# Reading a minibinder interface through its substitutions

The target is a bacterial CRM domain-containing protein.

Target sequence: MDLTGKQRRHLRALGHHLDPVVQLGKAGLTDGVVAAVDAALERHELVKVRLGTECPDELDDVADTLSERLRAAVAQTLGRTILLYRRHPKEPKIKLPAGS

Starting minibinder: GPSLSERARERIRELLASEGESAILPIPLESEEQLREARRAFAGFDGAVIYEHDGRTWLSVEFEEADSPEAAELRAAFEAFRERLRRLR

Backbone model:
């Protein structure tokens, strides 16, 4: 999913109010973690994921893998957190500024 | 009022120190006049977002690159806004 710069800024602003709902531990990005992030995106559309200090995976690699596997946009990577967005196909909750 | 502006300045300073150059600075807009001044001060700046969250109106300001002309303009607009907000209730 491709977001405009304006849309990313909007999502980043909303993301400031979020706490991480999923944290990666020493096992890294497991299928269980991917499933948890998928469920969170389905419920909330915008979710924050944190890599714990013990997580062996690289931040950008995790962000890319989650984006590809879950068909989600990466709105931000900051510190050890990833902000992910996926619009619900039937009941969207977040209204983004128009690209059109 | 002036005390609200001083708290906003302290908050911004703290966020910039901890978040680096691209910090998002969420400031609550608590009156119609503050909202009007925020719209005026940041008209045309893509780094500023006004939005509703949890029943309140917020201004978030992002500095994507410290040395770019756009970042300098946004800082100047933000300083002008802080000065005006200091004079508002």
């Amino acid at each position: 999913m491709d977001l405009t710069g304006k849309q990313r800024r909007h999502l980043r602003a909303l993301g400031h109010h979020l706490d991480p709902v999923v944290q990666l531990g020493k096992a890294g990005l497991t299928d269980g973690v991917v499933a948890a992030v998928d469920a969170a995106l389905e419920r909330h559309e915008l979710v924050k994921v944190r890599l714990g200090t013990e997580c062996p995976d690289e931040l950008d690699d995790v962000a890319d893998t989650l984006s590809e596997r879950l068909r989600a946009a990466v709105a931000q990577t900051l510190g050890r957190t990833i902000l992910l967005y996926r619009r619900h196909p039937k009941e969207p909750k977040i209204k983004l500024p128009a690209g059109s | 009022g002036p005390s609200l502006s001083e708290r906003a300045r302290e908050r911004i300073r703290e966020l910039l120190a901890s978040e680096g150059e691209s910090a998002i600075l969420p400031i609550p807009l608590e009156s119609e006049e503050q909202l009007r001044e925020a719209r005026r001060a940041f008209a045309g700046f893509d780094g500023a977002v006004i939005y509703e969250h949890d029943g309140r109106t917020w201004l978030s300001v992002e500095f994507e690159e410290a040395d770019s002309p756009e970042a300098a303009e946004l800082r100047a607009a933000f300083e002008a806004f802080r000065e005006r907000l200091r004079r508002l209730r």

All structures and binding effects here are computed, and none has been checked by experiment.

## Step 1: Positions 46 and 64

The starting design is the first reference, meaning the best design so far. The binder takes two loop substitutions, D to E at position 46 and E to Y at position 64. Neither old residue has known partners, because the reference cannot be placed reliably on the target.

The variant ranks about the same and is not kept. Its placement is also uncertain, so there are no contacts to interpret.

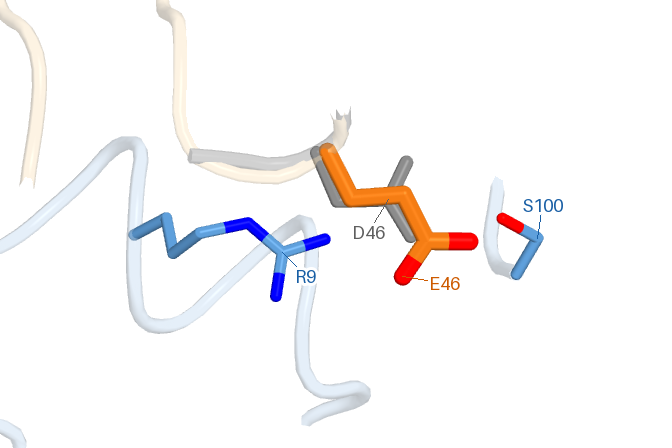
D to E at binder position 46, with the old side chain in gray, the new one in orange and target R9 and S100 in blue. Only one of the repeated predictions is pictured each time, with dashes for its possible hydrogen bonds; a bond that most other predictions lack is treated as absent in the text.

## Step 2: Position 62

E to L at position 62 swaps an acid on the binder's third strand, its contacts still undefined, for a hydrophobic side chain.

Computed binding goes down, and the reference stays. The negative charge may be useful, though without a dependable binding mode that is only a guess.

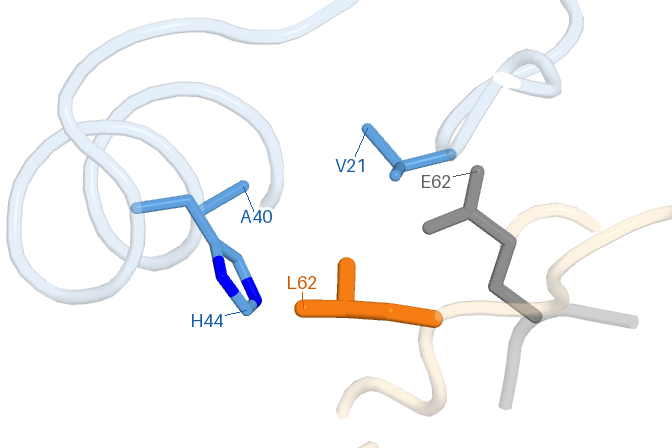
E to L at binder position 62, with the old binder overlaid on the new pose beside target V21, A40 and H44.

## Step 3: Positions 11 and 62

R to Q at position 11, in the binder's first helix, comes with E to W at position 62. Neither old residue can be assigned a partner.

This pair is predicted to be harmful and is dropped. Docking remains unresolved. A preference for glutamate at 62 would fit both this step and step 2, but position 11 could also contribute.

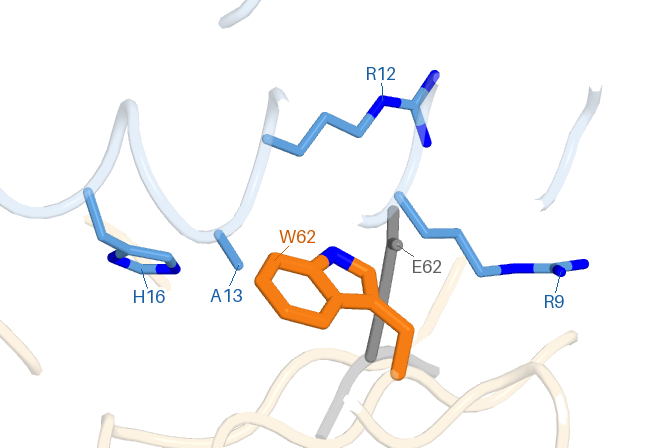
E to W at binder position 62, shown with target R9, R12, A13 and H16.

## Step 4: Positions 19, 22 and 47

The still unplaced binder receives E to Q at position 19 in its first helix, plus S to T at position 22 and G to Q at position 47 in loops.

The variant ranks better and becomes the reference, now with a credible pose. Binder Q19 grazes target H16 and L78, binder Q47 brushes target R9, and T22 has no consistent partner. Such light contacts hardly explain the gain, and no single substitution can take the credit.

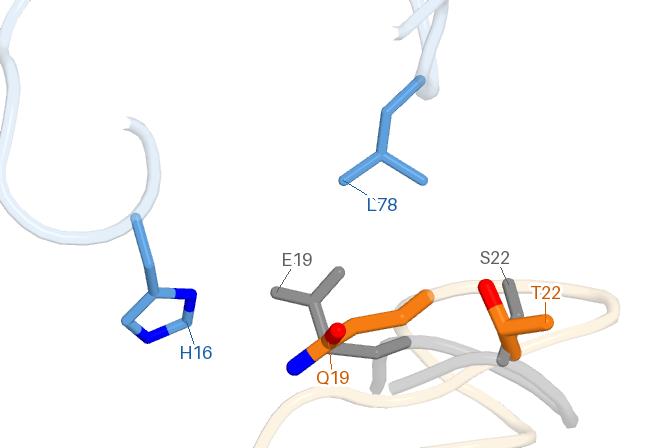
E to Q at binder position 19 and S to T at position 22, with target H16 and L78.

## Step 5: Position 26

Next is P to G at position 26, where the proline in the binder's first strand rests against target H16.

Predicted binding weakens sharply, so the proline stays. The variant has no reliable pose. Glycine removes the ring and frees a constrained backbone, so both packing and local shape probably suffer.

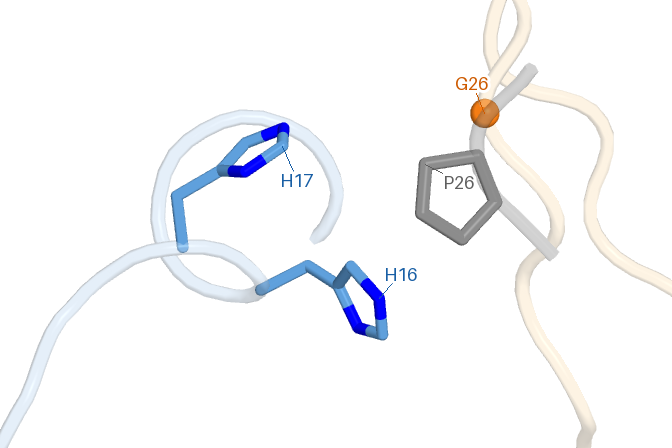
P to G at binder position 26, beside target H16 and H17.

## Step 6: Position 52

Binder E52, on the second strand, only skims target L14. The substitution is E to Y at position 52.

It ranks far worse and is rejected, with no clear docking arrangement left. The faint original contact does not explain so large a loss, though a bulky ring might disturb the neighboring residues.

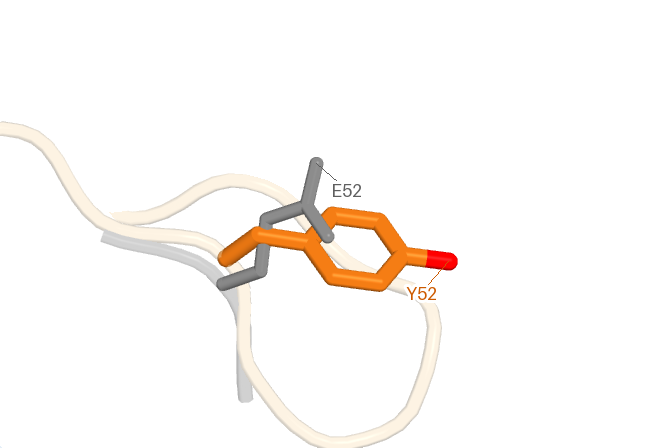
E to Y at binder position 52, overlaid on the earlier pose, with no target residue near enough to draw.

## Step 7: Positions 24, 49 and 60

The binder's strands take I to L at position 24, V to L at position 49 and S to M at position 60. On the target, the isoleucine lies against R12 and H16, the valine meets R9 and H10, and the serine just reaches A13.

Computed binding falls steeply, and the reference stands. The pose becomes uncertain. Replacing strand-favoring, beta-branched residues while adding bulk at 49 and 60 may spoil a close fit, but the effects cannot be separated.

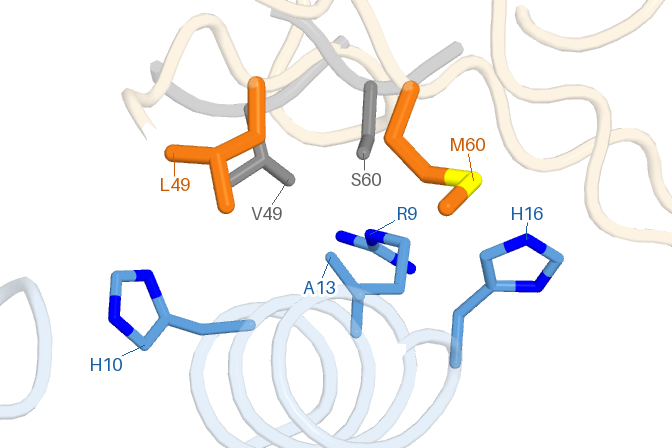
V to L at binder position 49 and S to M at position 60, with target R9, H10, A13 and H16.

## Step 8: Position 51

Y to W at position 51 enlarges an aromatic residue on the binder's second strand. The tyrosine sits against target A13, L14 and H17 and hydrogen bonds to that histidine.

The substitution is predicted to be very harmful and is discarded. No dependable pose remains. Tryptophan is probably the wrong shape for this patch, and it lacks tyrosine's hydroxyl.

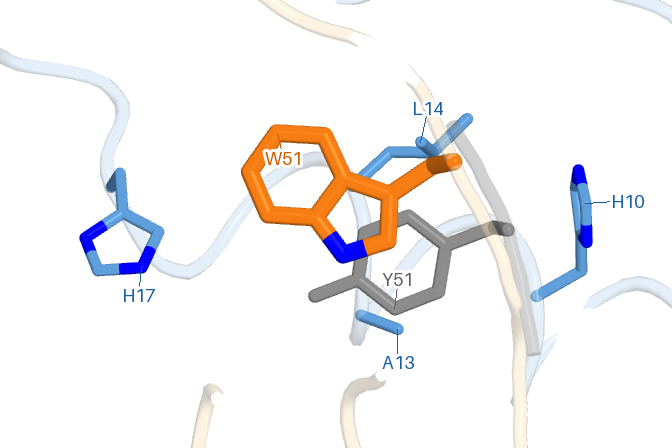
Y to W at binder position 51, among target H10, A13, L14 and H17.

## Step 9: Positions 24 and 51

I to L at position 24 is paired with Y to F at position 51. Binder I24 contacts target R12 and H16, while binder Y51 covers target A13, L14 and H17.

The pair ranks far worse and is set aside, its placement unresolved. Phenylalanine keeps the ring without the hydroxyl, suggesting that the hydrogen bond to target H17 matters. However, leucine at 24 also appears in step 7 and could be responsible.

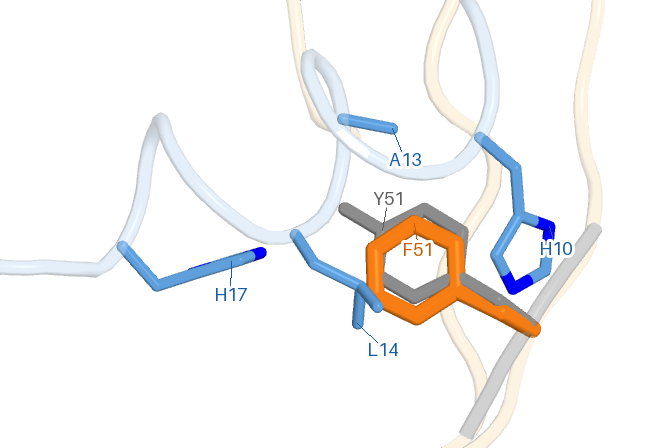
Y to F at binder position 51, overlaid on the earlier pose with target H10, A13, L14 and H17.

## Step 10: Positions 19 and 52

Q to E at position 19 restores the binder's original residue, and E to R at position 52 reverses a charge. The glutamine lightly touches target H16 and L78, as the glutamate does target L14.

Together they are predicted to be harmless, but the reference is unchanged. Binder E19 still grazes target L78, and binder R52 grazes target L14. Position 52 apparently does not require an acid, so the trouble with tyrosine more likely involves its shape or hydrophobicity.

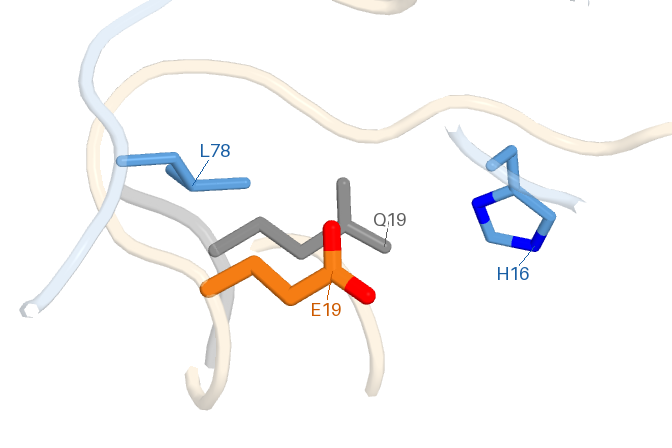
Q to E at binder position 19, near target H16 and L78.

## Step 11: Positions 51 and 62

This step combines Y to L at position 51 with E to L at position 62. In the reference, binder Y51 lies over target A13, L14 and H17, and binder E62 forms a salt bridge with target R12.

Computed binding goes down a long way, and neither substitution is kept. The binder has no settled placement. Leucine can supply neither the tyrosine's hydrogen bond nor the glutamate's charge, and either loss could matter.

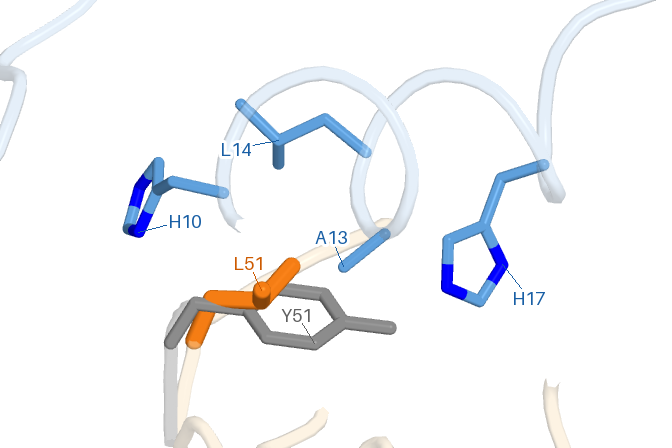
Y to L at binder position 51, superimposed on the earlier pose with target H10, A13, L14 and H17.

## Step 12: Position 53

H to F at position 53 changes a second-strand binder residue that leans on target H17.

The variant ranks far better and is the new reference. Binder F53 retains the contact with target H17 and also packs against L14 and L18. This substitution is made alone, so the gain belongs to it. A nonpolar ring probably suits those leucines better than a polar imidazole does.

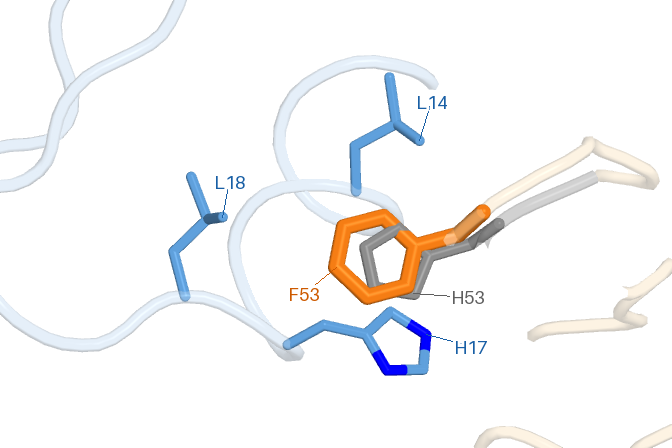
H to F at binder position 53, with target L14, H17 and L18.

## Step 13: Positions 69 and 75

The binder's third helix takes P to E at position 69 and R to Y at position 75. Neither old residue makes lasting contact with the target.

Computed binding goes up greatly, and both substitutions are carried forward. The new residues also lack steady contacts, but the interface shifts elsewhere. Binder T22 gains a hydrogen bond to target Q76, binder E64 gains a salt bridge with target R12, and binder P26 loses a contact with target H17. An indirect effect on the fold or pose is plausible, though it cannot be assigned to either substitution.

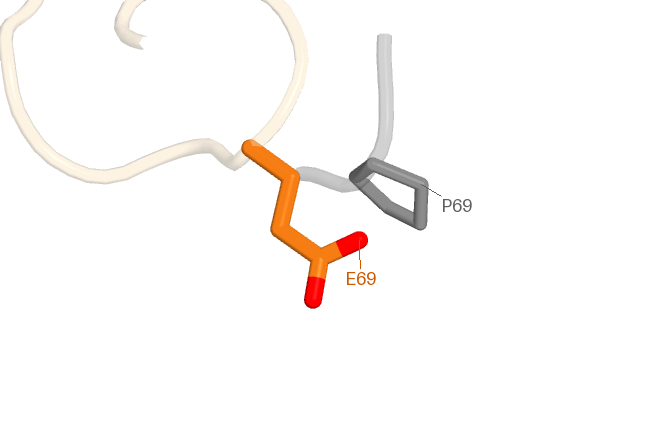
P to E at binder position 69, with no target residue close enough to show.

## Step 14: Positions 19 and 53

Q to S at position 19 accompanies F to N at position 53. Binder Q19 skims target H16 and L78, and binder F53 spans target L14, H17 and L18.

The pair is predicted to weaken binding severely, so the reference holds. Binder S19 brushes only target L78, binder N53 meets only target H17, and the hydrogen bond from binder T22 to target Q76 disappears. Lost packing against the leucines is a likely cause, consistent with step 12.

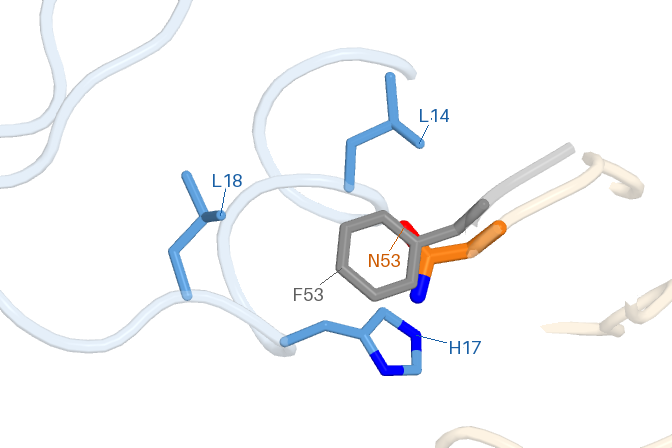
F to N at binder position 53, beside target L14, H17 and L18.

## Step 15: Positions 21, 49 and 58

The binder substitutions are E to D at position 21, V to A at position 49 and W to V at position 58. On the target, the loop glutamate just reaches L78, the valine fits against R9, H10 and A13, and the third-strand tryptophan rests on H17.

This variant ranks far worse and is dropped. It has no trustworthy pose, perhaps because the smaller side chains leave gaps. Both larger and smaller residues at 49 have now fared badly, though always alongside other substitutions.

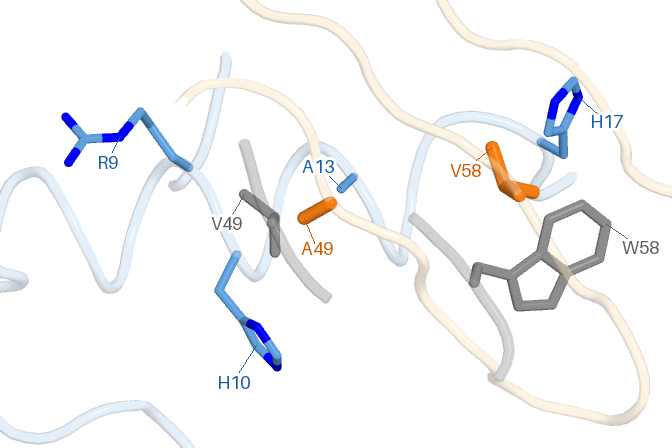
V to A at binder position 49 and W to V at position 58, with target R9, H10, A13 and H17.

## Step 16: Positions 47 and 53

Q to F at position 47 is combined with F to D at position 53. Binder Q47 makes a glancing contact with target R9, while binder F53 covers target L14, H17 and L18.

The combination is predicted to be strongly harmful and is not adopted. Its binding mode is unclear. Placing a charged aspartate against leucines is probably costly, although the new ring at 47 may share the blame.

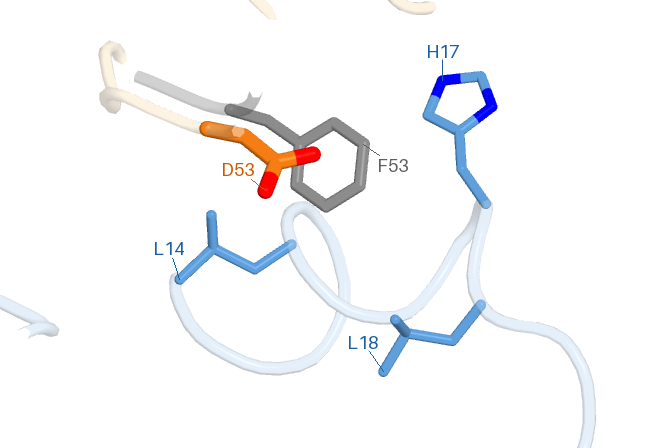
F to D at binder position 53, shown with target L14, H17 and L18.

## Step 17: Positions 19, 21 and 53

The binder receives Q to Y at position 19, E to D at position 21 and F to N at position 53. The glutamine grazes target H16 and L78, the glutamate grazes target L78, and the phenylalanine lies across target L14, H17 and L18.

Computed binding drops heavily, leaving the reference in place. Binder Y19 and D21 touch target L78 only faintly, binder N53 keeps only target H17, and binder T22 again loses its bond to target Q76. The resemblance to step 14 points to the shared asparagine, without isolating it.

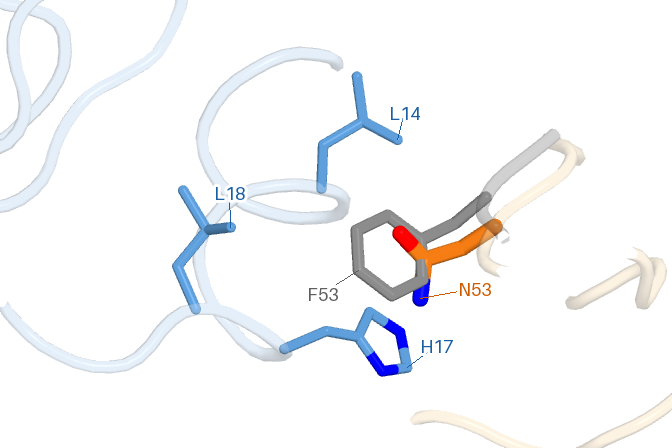
F to N at binder position 53, with target L14, H17 and L18 drawn.

## The resulting design and what the target wants

The best design comes from step 13 and ranks far better than the start, with a confidently predicted interface. It carries Q19, T22, Q47, F53, E69 and Y75.

Final sequence: GPSLSERARERIRELLASQGETAILPIPLESEEQLREARRAFAGFDQAVIYEFDGRTWLSVEFEEADSEEAAELYAAFEAFRERLRRLR

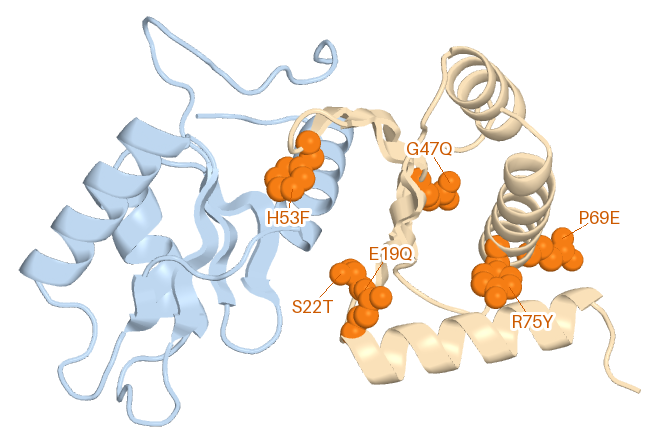
The whole final complex, with the target in pale blue, the binder in pale orange and side chains that differ from the start as orange spheres.

The predictions favor binder strands laid against the target's helical stretch from R9 to H17, with aromatic residues gathered around H17. The clearest preference is for a hydrophobic ring at binder position 53, where phenylalanine also reaches target L14 and L18. Binder position 51 favors tyrosine, which combines packing with a hydrogen bond to target H17, and binder W58 rests on the same histidine.

Along the helix, the favored binder residues are compact and nonpolar: I24 and P26 against target H16, and V49 against target R9, H10 and A13. Acids complement the target's arginines, with binder E62 pairing with R9 and R12, and binder E64 with R12. Hydrogen bonds link the backbone of binder D46 to target R9 and binder T22 to target Q76. Binder E69 and Y75 are favored as a pair despite having no steady target contact.

In the binder, the predictions argue against glycine at 26, tryptophan at 51 and tyrosine at 52, each tested alone, and against replacing the acid at 62 with leucine. With less certainty, because the substitutions come in groups, they also disfavor small polar or acidic residues at 53, phenylalanine or leucine at 51, and reshaping the side chains at 24, 49, 58 and 60.